The site on the stress-response A/B barrel domain-containing protein from fabids poses a problem of mixed chemistry. Its helices, strands and loops set small hydrophobic side chains among acidic and basic ones, so a binder must cover nonpolar surface while accommodating charges that are costly to strip of water.

The target sequence is: MSNNIIEHVVLFKVKDDVAPSEVDAMVNRINSLNSLDQTLHLTMAPLLSFRSTQASLNFTHILHARYNSKHDLEEYTVHPSHVAVVKVNAPLCQDIMAFDWVANENLRGESVILAPGSAIQVTLFKLKEGLEDRVDEILRAVMEIQEELKTKGAVQVTCGDNFSPGRAKGFSMASLVVFPGLKELEAADSHVDIHKNHKIKDYLECVMVVDFVVPSLTASN

The starting design is a helical minibinder of 93 residues: SEEAERVARLAAEFLENWQDPETADERREFFEEMIIIIARMESRASPEDRARLERFRQKLEGARALNERNPGDPFSQTALRVIDAALRELDRQ

The two are predicted to dock like this:
């Protein structure tokens, strides 16, 4: 059976009154989880850009991680190091959203680990009510739209249905697009307003688009 | 409190579902949510909240015993790891 990776994304709204040094510590604690055997790739970073068609949504930081299977994601979740980090960090956050999907491509080797300096755009989709029988059609349209970004400098695209709805506020689909760097993302993004795309715009209740850059990790592992 | 009641409802749903491989995603999510709730309650737990957490502990221990009856089953082994992690967190309260 092909082994498609699990994409894991968490959005954090850090409370306004958390000191910058404690924000740095929060980021470092999460990035230290990159050393766990279960993680293929894990990055915690501040968002460079957050855009939402729903004005009440606002986030400041993103965790992106990859796991070889749902089993490895579960092993990560219950790992004592992860639990310890959550216990310290959760009180610092006003809001937390989480998304998990099975990547639609079978990524292998070096392409699983995203290099420092890569620019990542994550798009999260909330569908209008009553579209349960059209989810596969809509996901295929999302995949086609996001795959076209490979002609505009993207080097990797994953899309899927969210299988972790509990902290997703009704968002049910996600895509992740990798660019070699911020310049490539900015060049492609000037031509992409996915919430206005005629193939899908009428199905969407809300869209969030978040951008970040994979940092150079200088913290200890 | 409303957070303690939410944890108890999630615990009940978790206990009903962890024997079923098709609910593994829900089991993982429940555990994550429980840890977040406990972390936020830690400095404000009332005697009533602690009593609700103790009833939740009792349900987890019962579920642990049930899954220990099938030690070779991969689903039961995964459930036991989740249950043990949850019990460790409750012991820290």
């Amino acid at each position: 059976m092909s082994n498609n990776i699990i994409e894991h994304v968490v959005l954090f709204k850090v409370k306004d009154d958390v000191a910058p040094s404690e924000v740095d510590a929060m980021v470092n604690r999460i990035n230290s989880l990159n050393s766990l055997d279960q993680t293929l790739h894990l990055t915690m970073a501040p968002l460079l850009s957050f855009r939402s068609t729903q004005a009440s949504l606002n986030f400041t930081h993103i965790l992106h991680a990859r796991y070889n299977s749902k089993h490895d994601l579960e092993e990560y979740t219950v790992h004592p190091s992860h639990v310890a980090v959550v216990k310290v960090n959760a009180p610092l956050c006003q809001d937390i959203m989480a998304f998990d999907w099975v990547a639609n491509e079978n990524l292998r080797g070096e392409s699983v680990i995203l290099a420092p300096g890569s620019a990542i755009q994550v798009t999260l989709f909330k569908l209008k009510e009553g579209l349960e029988d059209r989810v596969d059609e809509i996901l295929r349209a999302v995949m086609e739209i996001q795959e076209e970004l490979k002609t505009k400098g993207a080097v990797q695209v994953t899309c899927g249905d969210n299988f972790s709805p509990g902290r997703a506020k009704g968002f049910s689909m996600a895509s992740l697009v990798v660019f070699p760097g911020l310049k490539e993302l900015e060049a492609a993004d000037s031509h992409v307003d996915i919430h206005k795309n005629h193939k899908i715009k009428d199905y969407l209740e809300c869209v969030m688009v978040v951008d970040f850059v994979v940092p150079s990790l200088t913290a200890s592992n | 409190s409303e957070e303690a009641e939410r944890v108890a409802r999630l615990a009940a749903e978790f206990l009903e579902n962890w024997q079923d491989p098709e609910t593994a995603d829900e089991r993982r999510e429940f555990f994550e949510e429980m840890i977040i709730i406990i972390a936020r309650m830690e400095s404000r737990a009332s005697p009533e909240d602690r009593a609700r957490l103790e009833r939740f502990r009792q349900k987890l221990e019962g579920a642990r015993a049930l899954n220990e009856r099938n030690p070779g089953d991969p689903f039961s082994q995964t459930a036991l790891r989740v249950i043990d992690a949850a019990l460790r967190e409750l012991d820290r309260q």

Every statement about binding comes from a prediction of the interface, with structures and outcomes alike computed rather than measured. The binder meets the target mainly through its helices 2 and 4. Each trial mutates the best design so far, the incumbent, and is compared with it.

## Trial 1: R28E

R28E reverses a charge on helix 2, where Arg28 lies against the target's Leu73, Glu74 and Thr77, forms a salt bridge with Asp100 and hydrogen-bonds to Ser164. Predicted affinity falls sharply. The variant has no reliable pose, but a glutamate would probably be repelled by Asp100 and Glu74.

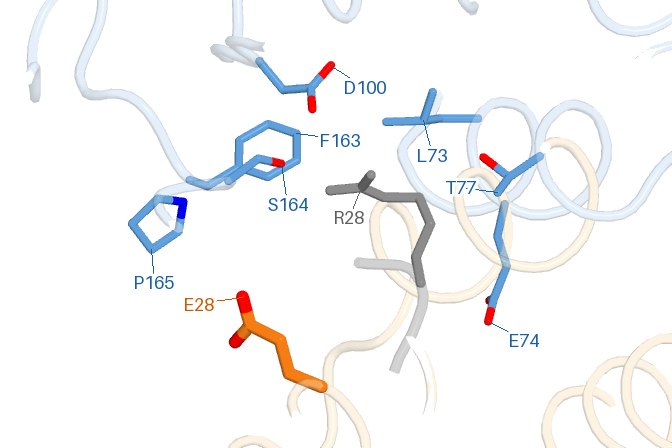
R28E overlaid on the earlier pose, with the old side chain gray, the new one orange and target residues, including Glu74 and Asp100, blue. In every panel, a dashed line is a polar contact in that particular model; the text follows the consensus of the predictions, so the two can differ.

## Trial 2: I36E

I36E puts an acid in place of Ile36, which rests against the target's Arg167. The variant ranks far worse and cannot be placed with confidence. Despite the neighboring positive charge, this position may need a nonpolar side chain.

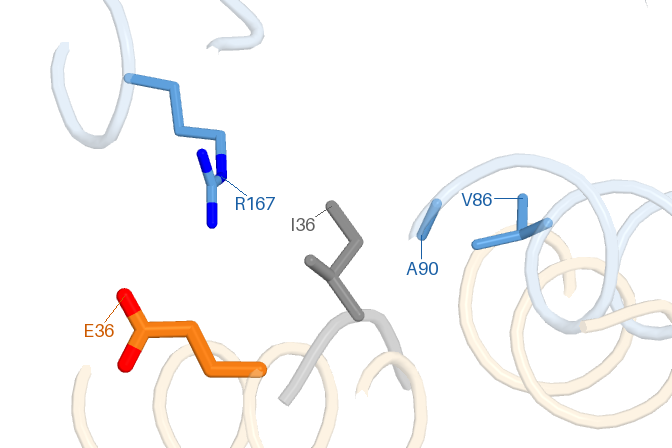
I36E on the earlier pose, beside target Val86, Ala90 and Arg167.

## Trial 3: F31L

The binder's Phe31 covers the target's Thr77, Val78 and Val83, and F31L exchanges its ring for a smaller aliphatic group. This comes out far behind in the prediction. No dependable pose emerges, though leucine plausibly covers too little of the patch.

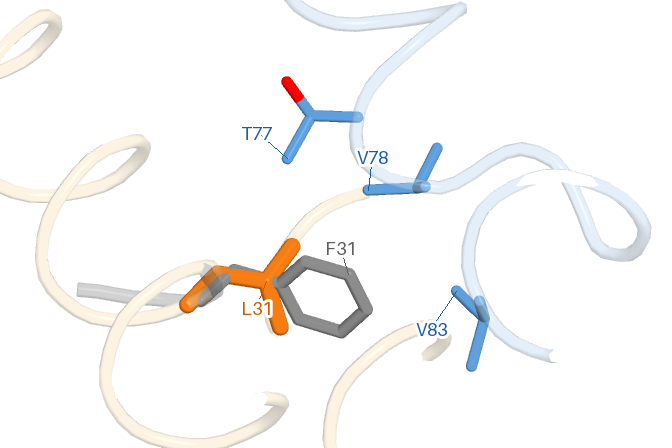
F31L with target Thr77, Val78 and Val83.

## Trial 4: E32S and I35N

E32S shortens a glutamate touching the target's Thr77, while I35N makes polar a residue touching its Val83 and Val86. Predicted affinity falls steeply, and the pose becomes uncertain. An amide against valines could be costly, but neither mutation is tested alone.

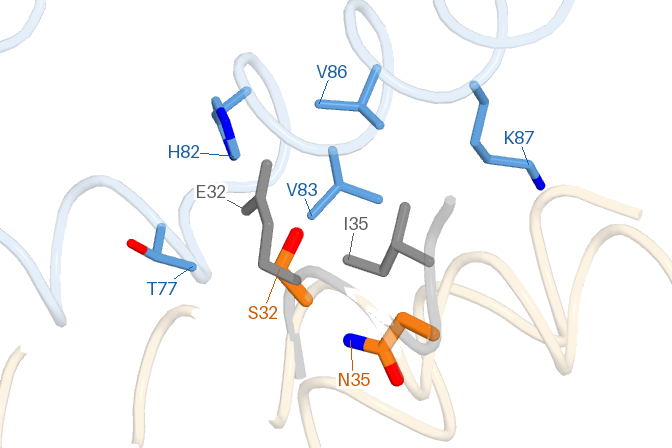
E32S and I35N on the earlier pose, near target Thr77, Val83 and Val86.

## Trial 5: R27E

R27E replaces the binder's Arg27, a salt-bridge partner of the target's Glu74. The design ranks far worse, with no trustworthy placement. The likely cause is that an attractive pair becomes a repulsive one.

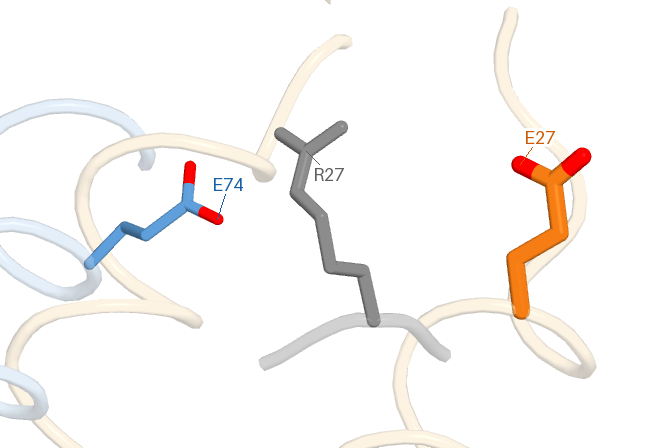
R27E on the earlier pose, next to target Glu74.

## Trial 6: E29R and A39V

E29R changes a glutamate that contacts the target's Ser164 and hydrogen-bonds to its Gly166 backbone, and A39V enlarges an alanine against its Lys87. Together they come out well behind in the prediction. Without a credible pose, disruption at the loop cannot be told apart from crowding at Lys87.

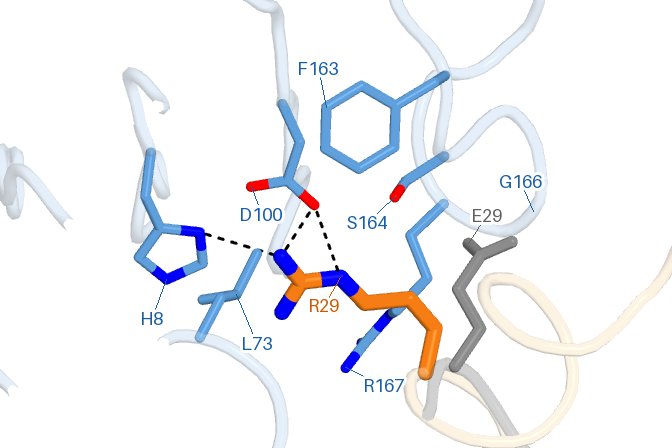
E29R among target Asp100, Ser164, Gly166 and Arg167.

## Trial 7: E33Q and I35L

E33Q neutralizes an acid paired with the target's Arg167, and I35L reshapes the side chain on its Val83 and Val86. A large fall in predicted affinity follows, leaving the geometry unresolved. Either the lost charge or the altered branching could be responsible.

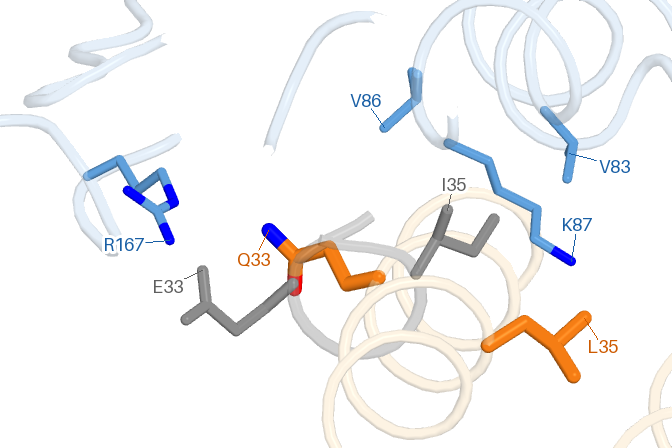
E33Q and I35L on the earlier pose, with target Val83, Val86 and Arg167.

## Trial 8: F31W

F31W enlarges the binder's ring over the target's Thr77, Val78 and Val83. The variant ranks worse, though by less than F31L. Its placement is uncertain, but tryptophan may retain some aromatic coverage while fitting less neatly than phenylalanine.

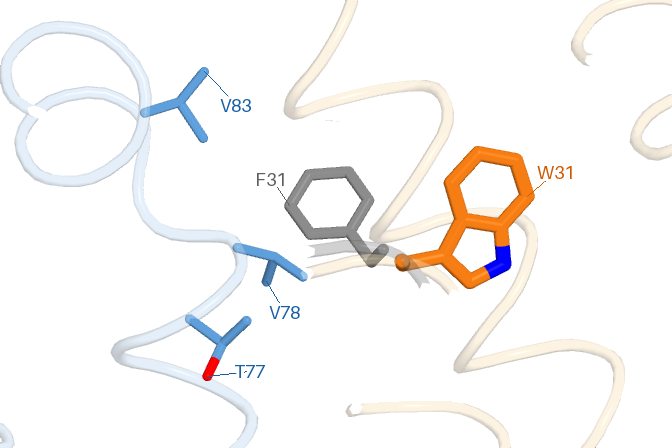
F31W beside target Thr77, Val78 and Val83.

## Trial 9: F31Q

F31Q offers the same target patch a flexible amide in place of Phe31. Predicted affinity falls heavily, again without a reliable pose. Taken together, the substitutions suggest that both the shape and the nonpolar face of phenylalanine matter. The starting design remains the incumbent.

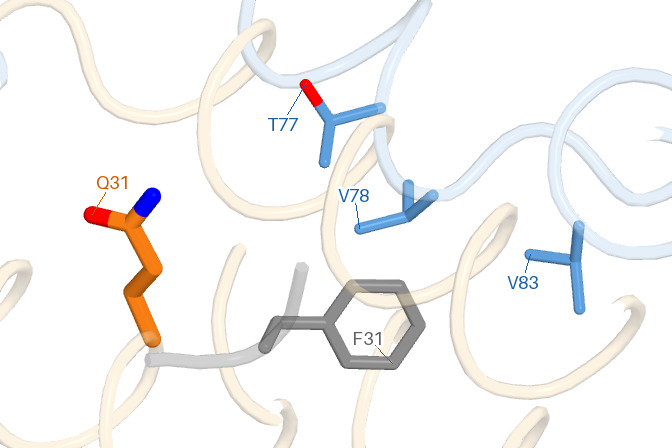
F31Q on the earlier pose, with target Thr77, Val78 and Val83.

## Trial 10: V82Q and E89M

On helix 4, V82Q replaces a valine touching the target's Glu74 and Val78, and E89M replaces a glutamate that touches its Val83 and pairs with Lys87. Predicted affinity rises sharply, and both mutations enter the incumbent.

Gln82 rests on Val78, while Met89 spreads across the target's Val83, Val86 and Lys87 and makes a backbone hydrogen bond to that lysine. Methionine probably suits this largely nonpolar surface, which includes the lysine's hydrocarbon stem. Contacts from helix 2 also shift: Glu32 gains a salt bridge to the target's Arg167, Ile36 leaves that arginine, and Phe31 and Ile35 lose their packing against Val83.

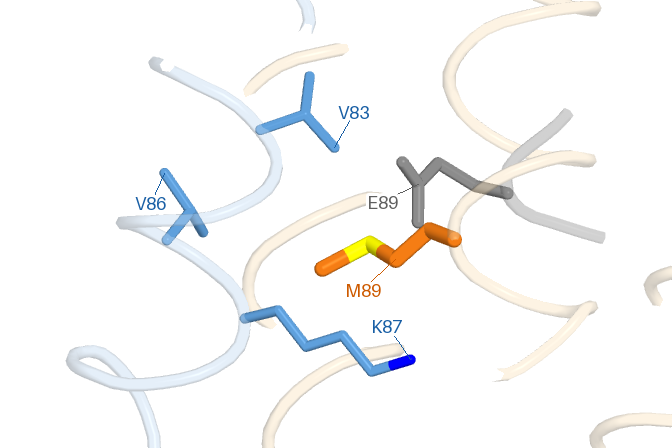
E89M with target Val83, Val86 and Lys87.

## Trial 11: P74R

P74R alters the binder's Pro74, a helix 4 residue with no lasting target contact. The prediction is essentially unchanged, so the proline stays. Arginine finds no steady partner either, which probably explains the indifference.

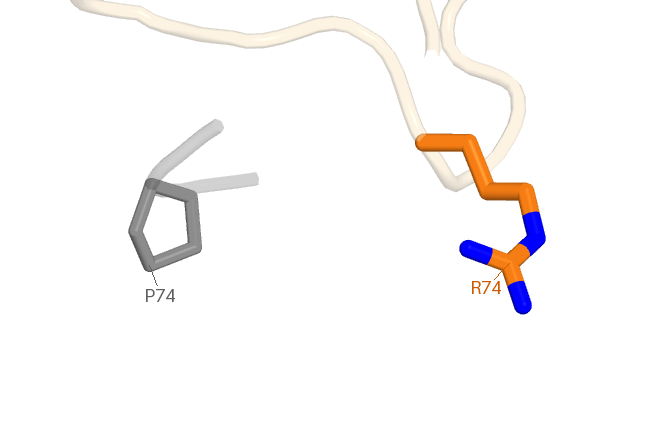
P74R with the old binder overlaid on the new pose and no target residue near enough to draw.

## Trial 12: I35L

I35L now appears alone, in an incumbent whose Ile35 contacts the target's Val86. It ranks about level and is not kept. Leucine only grazes the target's Thr77, Val83 and Val86, while the binder's Arg81 gains contact with Val78. This tolerance casts suspicion on E33Q in trial 7, although the background differs.

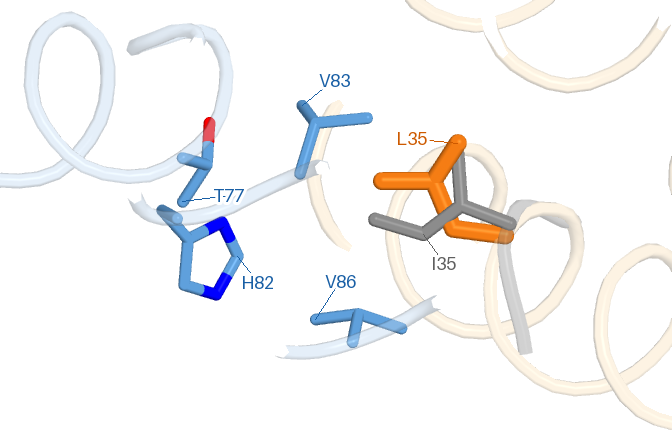
I35L near target Thr77, His82, Val83 and Val86.

## Trial 13: M89E

M89E restores glutamate where the binder's Met89 spans the target's Val83, Val86 and Lys87, leaving Gln82 in place. The reversion comes out far behind in the prediction. Glu89 keeps only Val83 and does not recover its original salt bridge. This isolates a contribution from methionine, most likely through nonpolar packing.

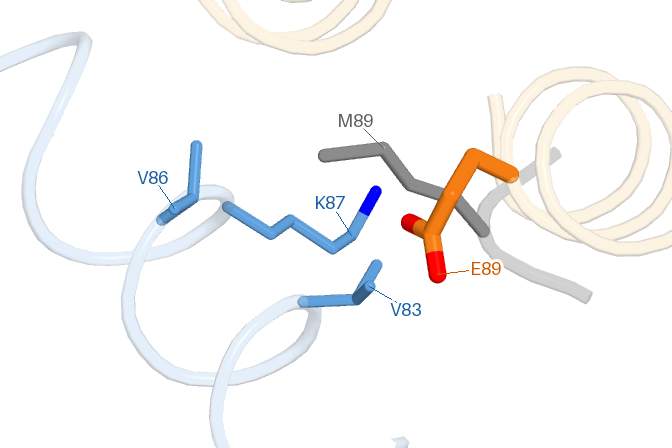
M89E against target Val83, Val86 and Lys87.

## Trial 14: A39G

A39G removes the methyl group with which the binder's Ala39 meets the target's Lys87. Predicted affinity falls. Glycine scarcely reaches Lys87 and Pro91, and although the binder's Arg40 gains contact with the target's Ala90, Glu33 loses its bridge to Arg167. Reduced packing and glycine's poor helix propensity may both contribute.

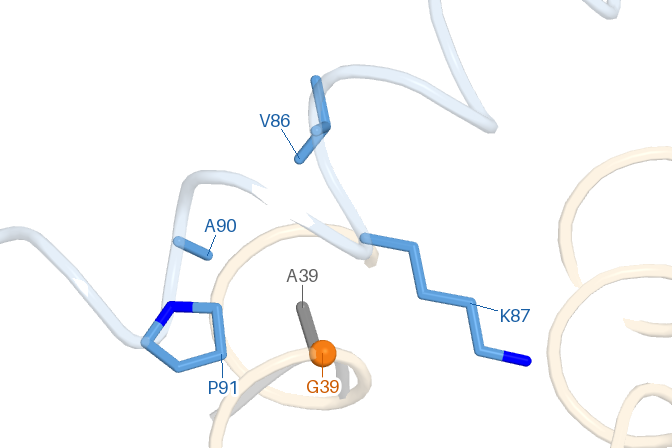
A39G with target Val86, Lys87, Ala90 and Pro91.

## Trial 15: I36F

I36F introduces a ring at the binder's Ile36, which by now lies against the target's Ala90 and Ile96. The variant comes out far ahead in the prediction and becomes the incumbent.

Phe36 keeps both contacts and also reaches the target's Cys93. It probably fills this hydrophobic patch more fully, a reading consistent with the poor showing of glutamate. Elsewhere, the binder's Glu3 pairs with the target's Lys15 and Phe31 regains Val83, while Glu33 gives up its bridge to Arg167.

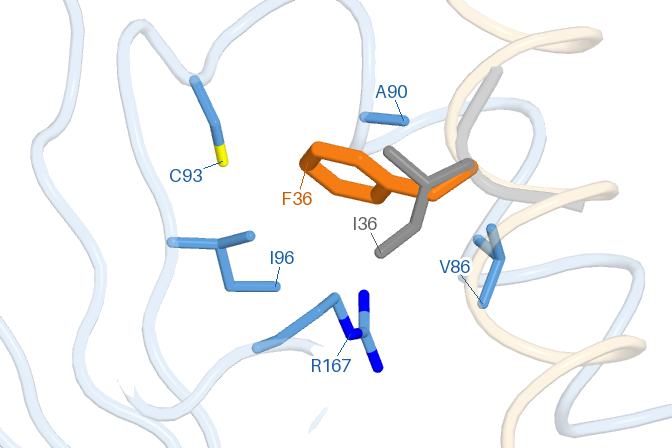
I36F among target Ala90, Cys93, Ile96 and Arg167.

## Trial 16: Q82V

Q82V reverts the binder's Gln82, which now hydrogen-bonds to the target's Glu74 as well as touching Val78. The design ranks far worse, so glutamine stays. Valine retains Val78, but its side chain cannot donate a hydrogen bond, a plausible source of the loss. The binder's Thr78 also parts from Glu74, and Glu3 from Lys15.

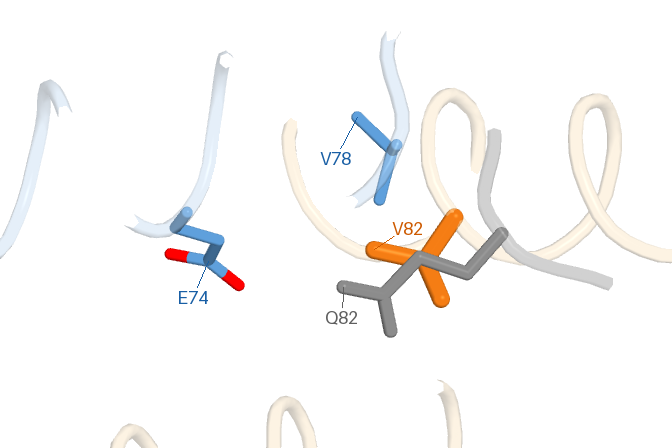
Q82V beside target Glu74 and Val78.

## Trial 17: Q93R

Q93R changes the binder's terminal Gln93, which only brushes the target's Lys87. Predicted affinity holds roughly steady, and the incumbent stands. Arg93 makes no persistent contact, suggesting that this side chain contributes little.

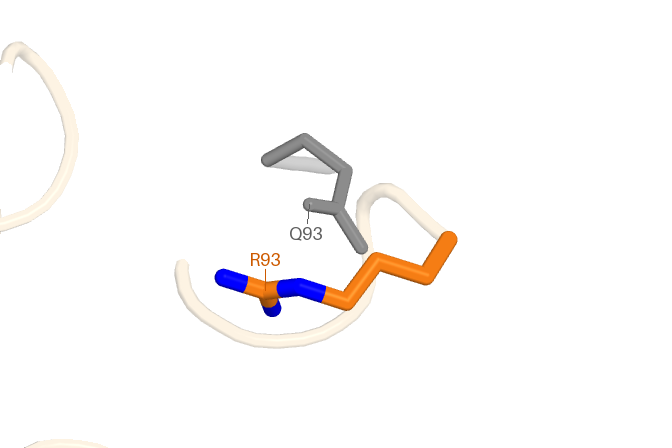
Q93R with the old binder overlaid on the new pose and no target residue within drawing range.

## What the predictions favor

The best design carries I36F, V82Q and E89M, ranks far better than the start and has a confidently predicted interface: SEEAERVARLAAEFLENWQDPETADERREFFEEMIFIIARMESRASPEDRARLERFRQKLEGARALNERNPGDPFSQTALRQIDAALRMLDRQ

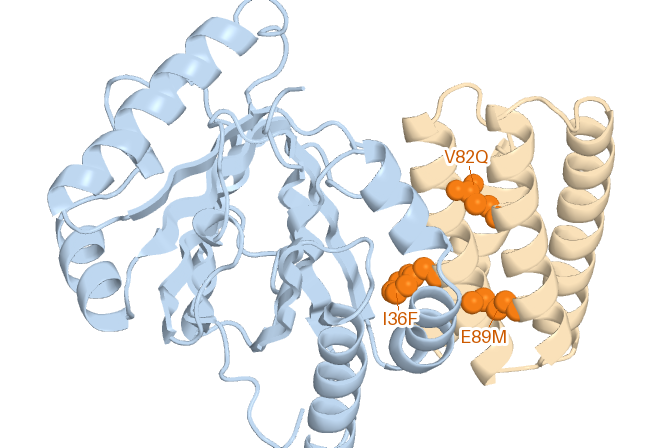
The final complex, with the target pale blue, the binder pale orange and the side chains changed from the start as orange spheres.

The predictions favor well-fitted nonpolar side chains on the binder: Phe31 over the target's Thr77, Val78 and Val83, Phe36 against Ala90, Cys93 and Ile96, and Met89 along Lys87, its remaining packing partner in the final model. Binder position 35 accepts isoleucine or, in the one isolated test, leucine, and position 39 does better with alanine than with glycine.

Around these, the predictions favor complementary polar groups. The binder's Arg27 and Gln82 both engage the target's Glu74, and its Arg28 pairs with Asp100. The acids at binder positions 29, 32 and 33 are changed only alongside other residues, so their individual worth is unsettled, while arginine at 74 or 93 makes little difference.

The changes to avoid, by these predictions, are charge reversal at binder positions 27 and 28, glutamate at 36 or 89, valine at 82, and a smaller, bulkier or polar substitute for Phe31.